Design review of a minibinder against a DUF5082 domain-containing protein

The target was a DUF5082 domain-containing protein, possibly a single domain of it.

Target sequence: MSEVSNLRSQIAQVDQKVQSLRSALTKVQGVDLKIDDVMEGYEKLHVFGTKYDEQRLQESKVIVEGKEDLDKTYKQATMDAISAEIMRLEAERRSLDTQLTNAIAREEYEKIDKKKSRR

Starting binder, 90 residues: MIRDPGGLKRFLLSQGVSEEEARRIVRRVSDAHAEDIARRIKERRGGRPFSEEEIREIARRLKEELQEGMFSSPEEAERFVRRVEEVLRR

In silico complex, binder last:
């Protein structure tokens, strides 16, 4: 399998990964999280930072407000993480493009050398 | 249906995201939450440094809260707690 063919295959794989991540990002942007469907364990950990005051505050209003902030924070963190992975893959894609350009040039040089040696 | 780190991973896989990419994304989200929790604890302490004994106690309490299975593995849960400890030491 040629170097050019391998590099083109790797680029196609990276492009497919980016496409899947962009689809996921779009769906996360549209997600409407209900409090009953949010991670109960994470909710307890988020409230842990405020839970030691729970008996002093003693209102469901404080818990509801903290729960709404948790949903917003989790959604944003997820979007940021997907975006960071896209950026990583786009950097990899640029590196592969450079390698592909160099590989194409090497193959053309080899064709020139092959023609010269037959003379 | 994003309910926990495991649910987020399953959602990403359903969208065609590879296992490797999904794991990276979920860990980054977990890291952001660990850092947020640690930052809130530090703010309430008023900037005073934590002793190693205090950090161990905070970690112990966090582990008790995590025992409800919110991570895809015990390894991921321990990683989360270690990240909180790291931020508290700063």
């Amino acid at each position: 399998m040629s170097e050019v063919s391998n590099l083109r295959s790797q680029i196609a794989q990276v492009d497919q990964k980016v496409q899947s991540l962009r689809s996921a990002l779009t769906k996360v942007q549209g997600v409407d999280l209900k409090i009953d469907d949010v991670m109960e364990g994470y909710e307890k950990l988020h409230v842990f930072g405020t839970k030691y005051d729970e008996q002093r505050l003693q209102e469901s209003k404080v818990i509801v407000e903290g729960k709404e902030d948790l949903d917003k924070t989790y959604k944003q963190a997820t979007m940021d993480a997907i975006s960071a992975e896209i950026m990583r893959l786009e950097a990899e894609r640029r590196s592969l493009d450079t390698q592909l350009t160099n590989a194409i040039a090497r193959e053309e040089y080899e064709k020139i050398d092959k023609k010269k040696s037959r003379r | 249906m994003i309910r926990d780190p495991g649910g987020l991973k399953r959602f990403l896989l359903s969208q065609g995201v590879s296992e490797e990419e999904a794991r990276r994304i979920v860990r980054r989200v977990s890291d952001a939450h660990a850092e947020d929790i640690a930052r809130r604890i530090k703010e309430r302490r008023g900037g005073r440094p934590f002793s190693e004994e205090e950090i161990r106690e905070i970690a112990r309490r966090l582990k008790e809260e995590l025992q409800e299975g919110m991570f895809s593995s015990p390894e991921e849960a321990e990683r989360f707690v270690r990240r909180v400890e790291e931020v508290l030491r700063r």

The site was mostly helical. At the start, the binder's first helix lay against target A24, K27, V28, T78 and I82, while its second ran from target Y74 past A81 to the charged pair E85 and R88. All structures and binding effects here were computed, not measured. Edits always name binder residues.

1. R3Y, R24Q and R61W versus the running best, initially the starting design: predicted binding was far weaker. Binder R24, in helix 2, had formed a salt bridge with target E85, which neutral glutamine could not replace. Loop residue R3 had only grazed target D37, and R61 in helix 3 had no stable partner. The lost bridge was a plausible cause, but the mutant could not be placed reliably.

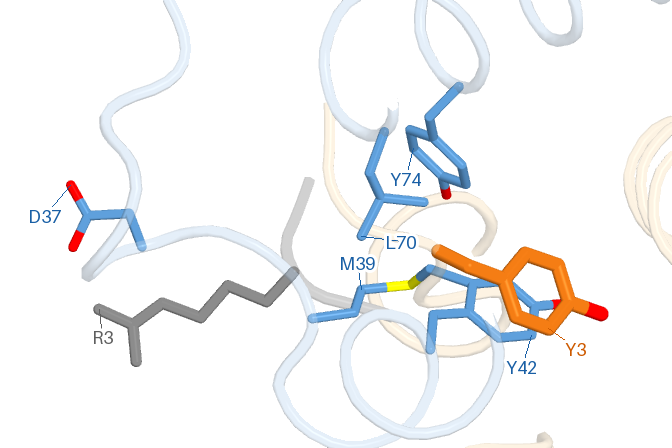
R3Y on the earlier pose near target D37 and Y74, with the old side chain gray, the new one orange and target residues blue. These views use one predicted model apiece and draw its polar contacts as dashes; only those that persist from model to model count as bonds in the text.

2. The F11P and F71I mutant was judged far worse in predicted binding. Binder F11, in helix 1, had covered target A24, K27 and V28, whereas loop residue F71 made no lasting contact. No dependable pose emerged, but proline removed the aromatic surface and probably disrupted the helix.

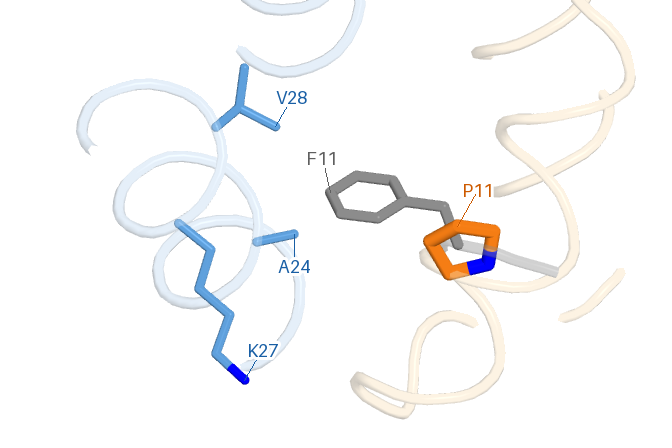
F11P beside target A24, K27 and V28.

3. With L8T and Q15G, predicted recognition of the target was poorer, and the pose uncertain. In binder helix 1, L8 had rested on target T78, and Q15 had met target A24 and hydrogen-bonded to K27. Both edits shortened contacting side chains, and glycine may also have loosened the helix.

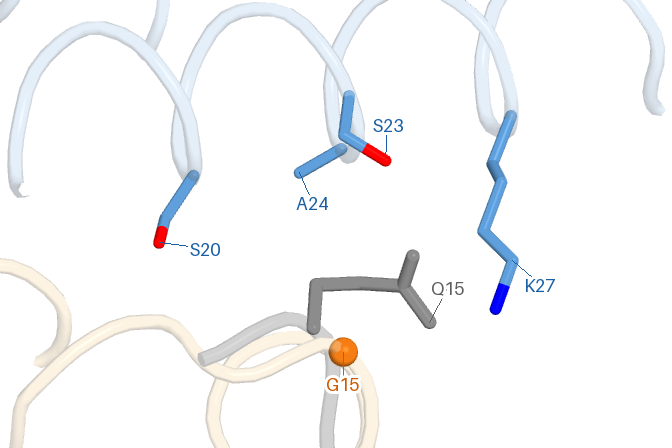
Q15G beside target S23, A24 and K27.

4. L62Y and L66V versus the running best: predicted binding was about the same. The larger tyrosine in helix 3 reached target I63, while loop position 66 still had no stable partner. Binder R61 gained a hydrogen bond to the backbone of target R56. These additions brought no evident benefit, and neither edit was kept.

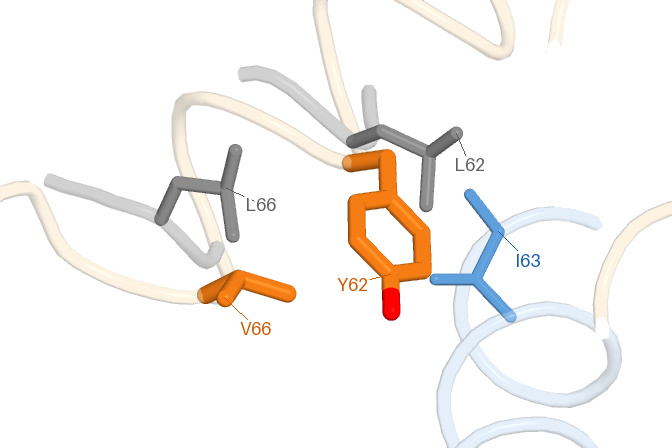
L62Y and L66V with target I63, the old binder laid onto the new pose.

5. The D4I and I25Y mutant was judged far worse in predicted binding and gave no reliable pose. Binder D4, in the opening loop, had only brushed target Y74, but I25 in helix 2 had nestled against target A81, I82 and E85. Tyrosine may have been too bulky for that space.

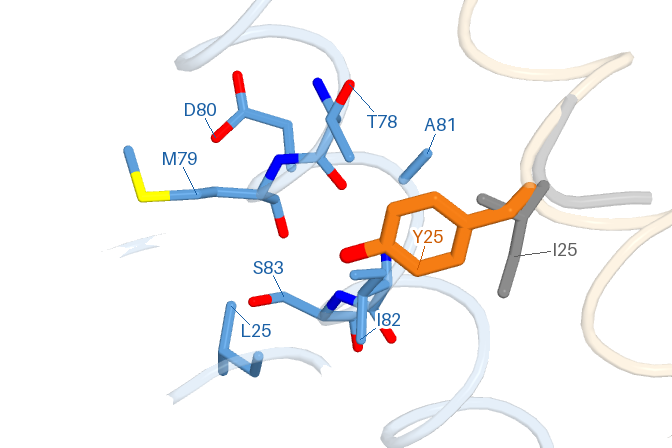
I25Y on the earlier pose near target T78, A81 and I82.

6. With R3M, E21R and R44T, predicted recognition was far poorer. Binder R3 and R44 had made little or no contact, while E21 in helix 2 had bridged to target R88, close to target E85. Reversing its charge would have replaced attraction to R88 with repulsion, though no trustworthy pose was available to confirm this.

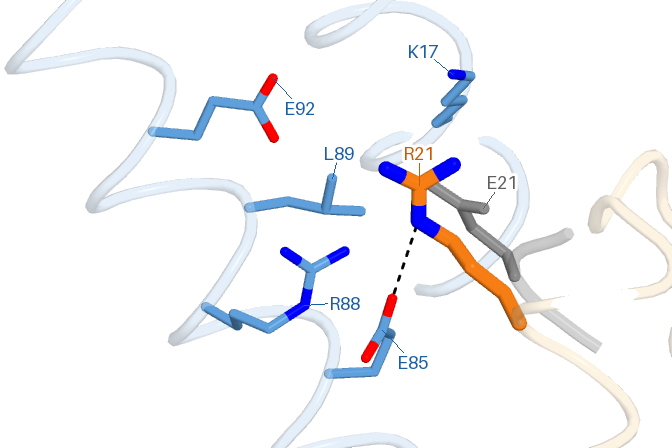
E21R among target K17, E85 and R88.

7. F11H, Q15V and R24L versus the running best: predicted binding was far weaker, with no convincing placement. Histidine offered a smaller, more polar ring to target A24 and V28, valine could not hydrogen-bond to target K27 as glutamine had, and leucine could not pair with target E85. Any of these might have contributed.

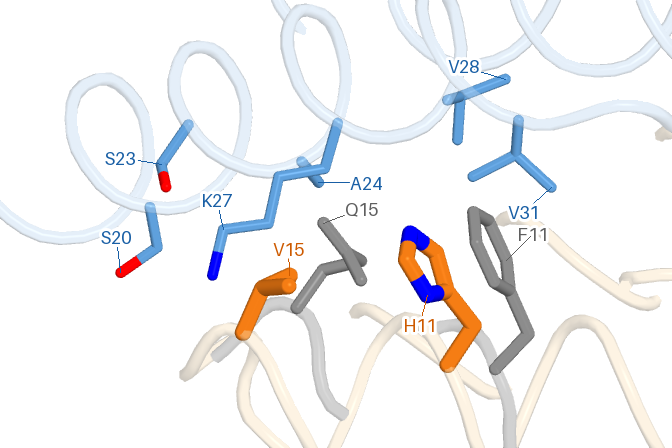
Q15V and F11H near target A24, K27 and V28.

8. The I25R and R28P mutant was judged far worse in predicted binding, and its pose was unresolved. Both original residues had leaned on target A81 from helix 2. Arginine brought charge to a largely nonpolar contact, and proline likely distorted the helix.

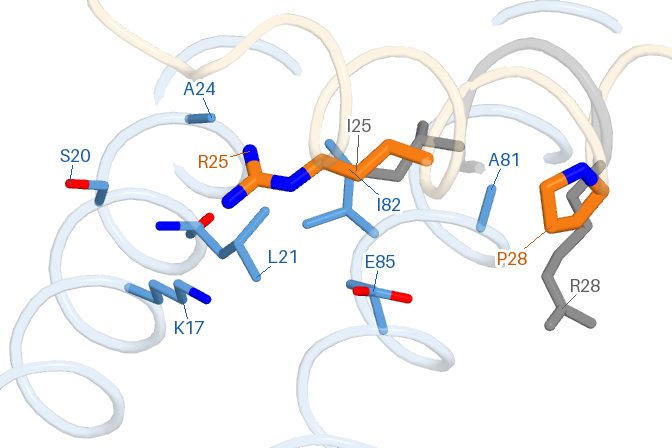
I25R and R28P on the earlier pose near target A81, I82 and E85.

9. With R3N, R28K and D36T, predicted recognition roughly equalled that of the running best. Lysine preserved the contact with target A81, suggesting that either long side chain could serve. Binder N3 only skimmed target K34, D36 and Y74, and binder T36 just reached target D69. None of the edits was kept.

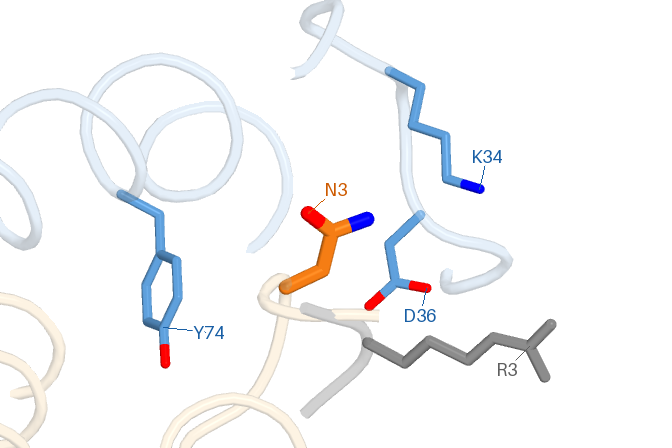
R3N near target K34, D36 and Y74, the old binder laid onto the new pose.

10. E21R and E65I versus the running best: predicted binding was far weaker, again without a reliable pose. Binder E65 in helix 3 had scarcely touched target L45. Suspicion therefore fell again on placing arginine near target K17 and R88, although E21R was not tested alone.

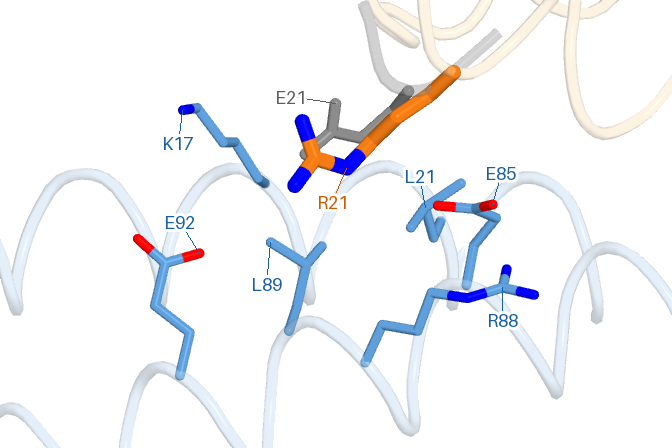
E21R near target K17, L21, E85 and R88.

11. The I41L and E68D mutant was judged about equivalent in predicted binding. Leucine in helix 2 picked up target V62, loop position 68 remained unengaged, and binder E57 gained a salt bridge with target R56. The contacts did not explain the lack of gain, and the starting design remained the running best.

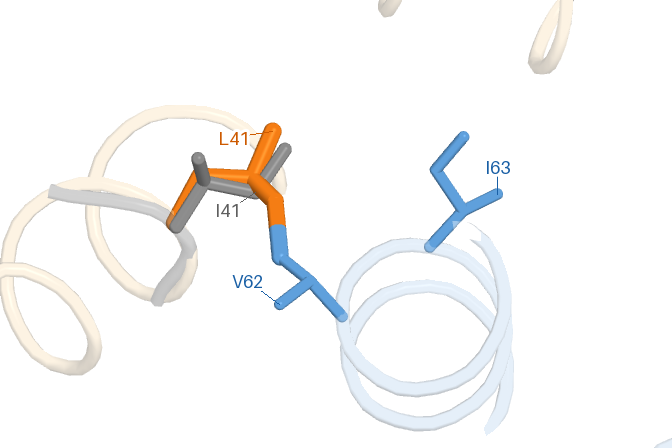
I41L near target V62 and I63, the old binder laid onto the new pose.

12. With E21I and I37V, predicted recognition improved. Position 21 gave up its bridge to target R88 but escaped the like charge of target E85, and isoleucine settled against target K17, L21 and E85. Leucine and the carbon stems of those charged residues plausibly suited a nonpolar partner. The pose also shifted, with binder V37 meeting target M39 and binder R44 meeting target E59, so neither edit earned sole credit. Both were carried forward.

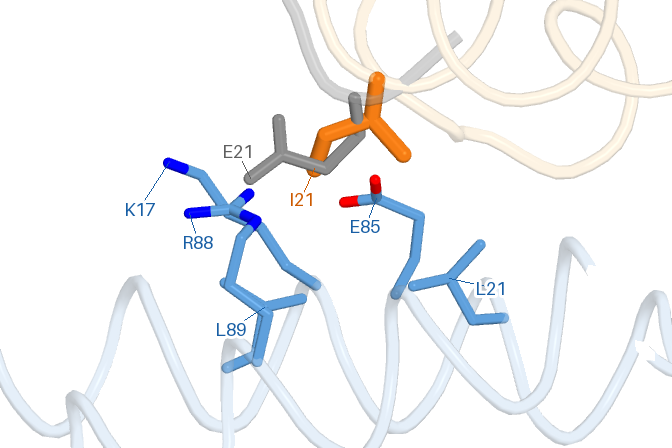
E21I among target K17, L21, E85 and R88.

13. R24Q and L66I versus the new running best: predicted binding was far weaker. Binder R24 had both lain against target E85 and formed a salt bridge with it, whereas glutamine hardly reached it. Position 66 lost only a faint touch on target V38, making the bridge the likelier explanation.

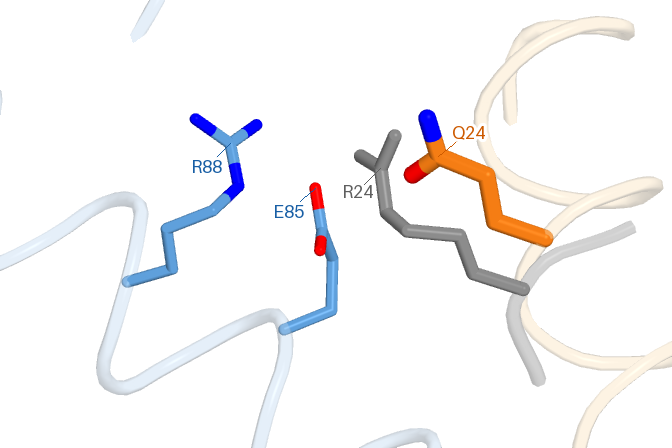
R24Q beside target E85 and R88.

14. The R3G and D4S mutant was judged better in predicted binding. Glycine kept the opening loop's backbone-to-backbone hydrogen bond with target D36. Binder D4 had sat near that same acidic residue; in a shifted pose, serine rested against it and made a backbone hydrogen bond to target Y74. Relief of charge repulsion probably helped, though the edits were not separated. Both were carried forward.

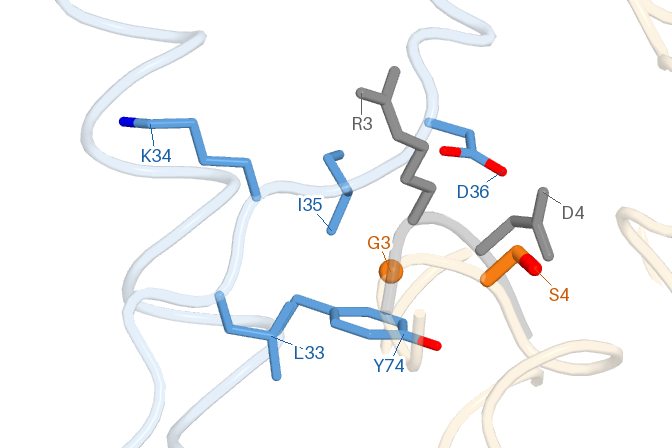
R3G and D4S near target D36 and Y74.

15. With G3H and I58F, predicted recognition was poorer. Histidine lay against target D37 and V38, but the backbone bond to target D36 disappeared as the pose moved. In helix 3, position 58 lost its light touch on target L45, binder R61 also left L45, and binder E65 left target G41. A new contact between binder M70 and target L45 apparently did not compensate.

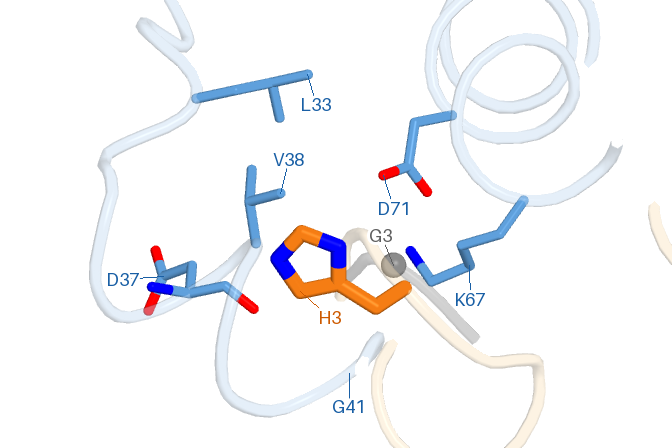
G3H near target D37 and V38, the old binder laid onto the new pose.

16. R40E and M70Q versus the running best: predicted binding was about the same. Position 40 in helix 2 stayed against target L70 but exchanged a salt bridge with target D69 for a like-charge approach, and loop position 70 loosened its contact with target V38. A hydrogen bond from binder D36 to target T73 and contact between binder R44 and target V62 may have offset this. Neither edit was kept.

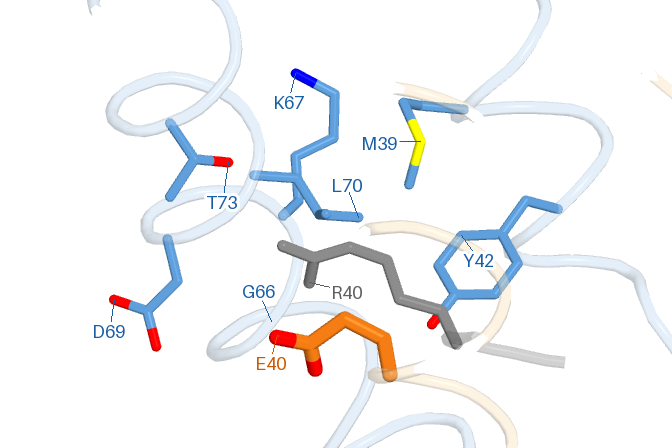
R40E near target D69, L70 and T73.

17. The I2M and I25V mutant was judged about equivalent in predicted binding. Methionine in the opening loop retained target V28 and L33, and valine retained target A81, I82 and E85, suggesting that a smaller branched side chain still fitted. Binder R24, R28 and R61 gained contacts with target E85, A84 and V47, respectively, but the running best stood.

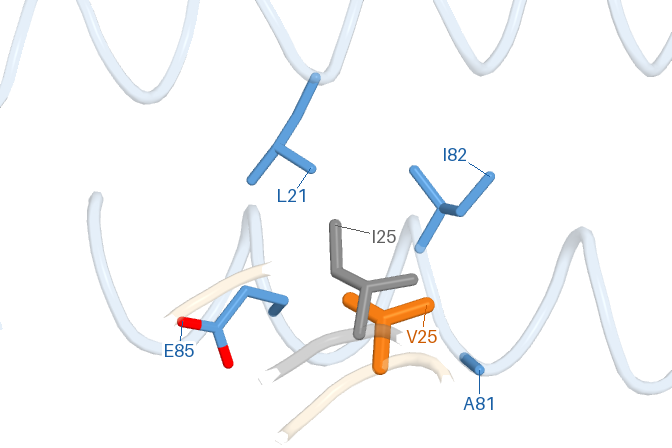
I25V against target A81, I82 and E85.

18. With I2M, D36N and E43R, predicted recognition improved. This time methionine traded target V28 and L33 for V31 and made a backbone hydrogen bond to target Y74. In binder helix 2, N36 kept target T73 but lost L70, and R43 had no stable partner; binder L62 gained target Y42. Since I2M had brought no gain alongside I25V, removing negative charge from helix 2 may have mattered, but the contacts did not settle it. All three edits were carried forward.

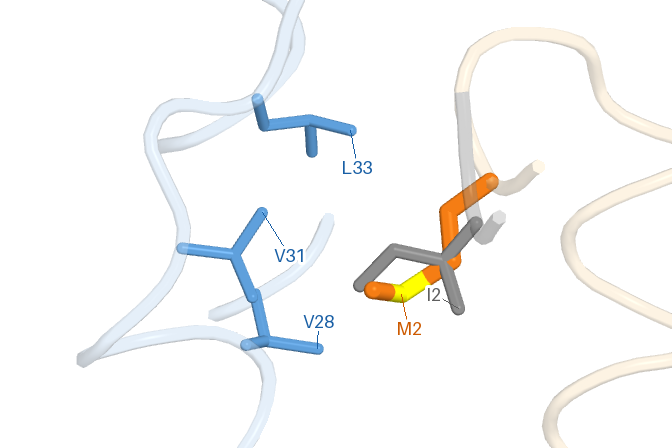
I2M near target V28, V31 and L33.

19. F11L, R24E and I41L versus the running best: predicted binding was far weaker. Binder L11 kept target K27 but lost A24 and V28, E24 disengaged from the like-charged target E85, and position 41 moved from target F48 to Y42. Binder Q15 switched its hydrogen bond from target K27 to S23, while binder I25 and H33 lost target E85 and Y74. I41L had been tolerated earlier, so the other two edits were the likelier causes.

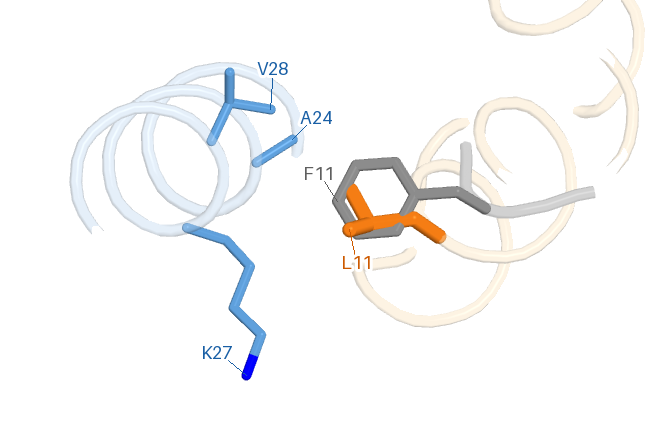
F11L beside target A24, K27 and V28.

The overall best was mutant 18, which carried I2M, R3G, D4S, E21I, D36N, I37V and E43R. Its predicted binding was far better than that of the starting design.

Final sequence: MMGSPGGLKRFLLSQGVSEEIARRIVRRVSDAHAENVARRIKRRRGGRPFSEEEIREIARRLKEELQEGMFSSPEEAERFVRRVEEVLRR

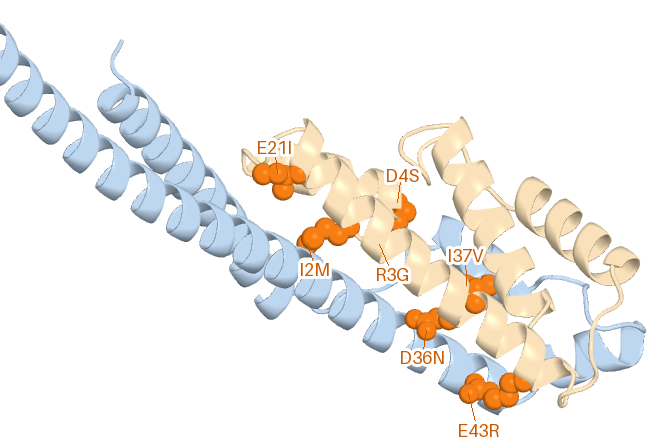
The final complex, with the target pale blue, the binder pale orange and side chains that differ from the start as orange spheres.

Although edits always came in groups, the predictions consistently favored keeping binder F11 over target A24, K27 and V28, Q15 bonded to target K27, and R24 paired with target E85. They favored a nonpolar side chain at binder position 21, against target K17 and L21, and a compact branched one at 25, against target A81 and I82. In the opening loop they preferred small, uncharged residues at 3 and 4, with backbone bonds to target D36 and Y74. Binder V37, I41, I58 and L62 extended the final interface with nonpolar contacts across target Y42, L45, V47 and F48. The predictions disfavored proline in the contacting helices, arginine at 21, bulk or charge at 25, and any loss of the positive charge at 24.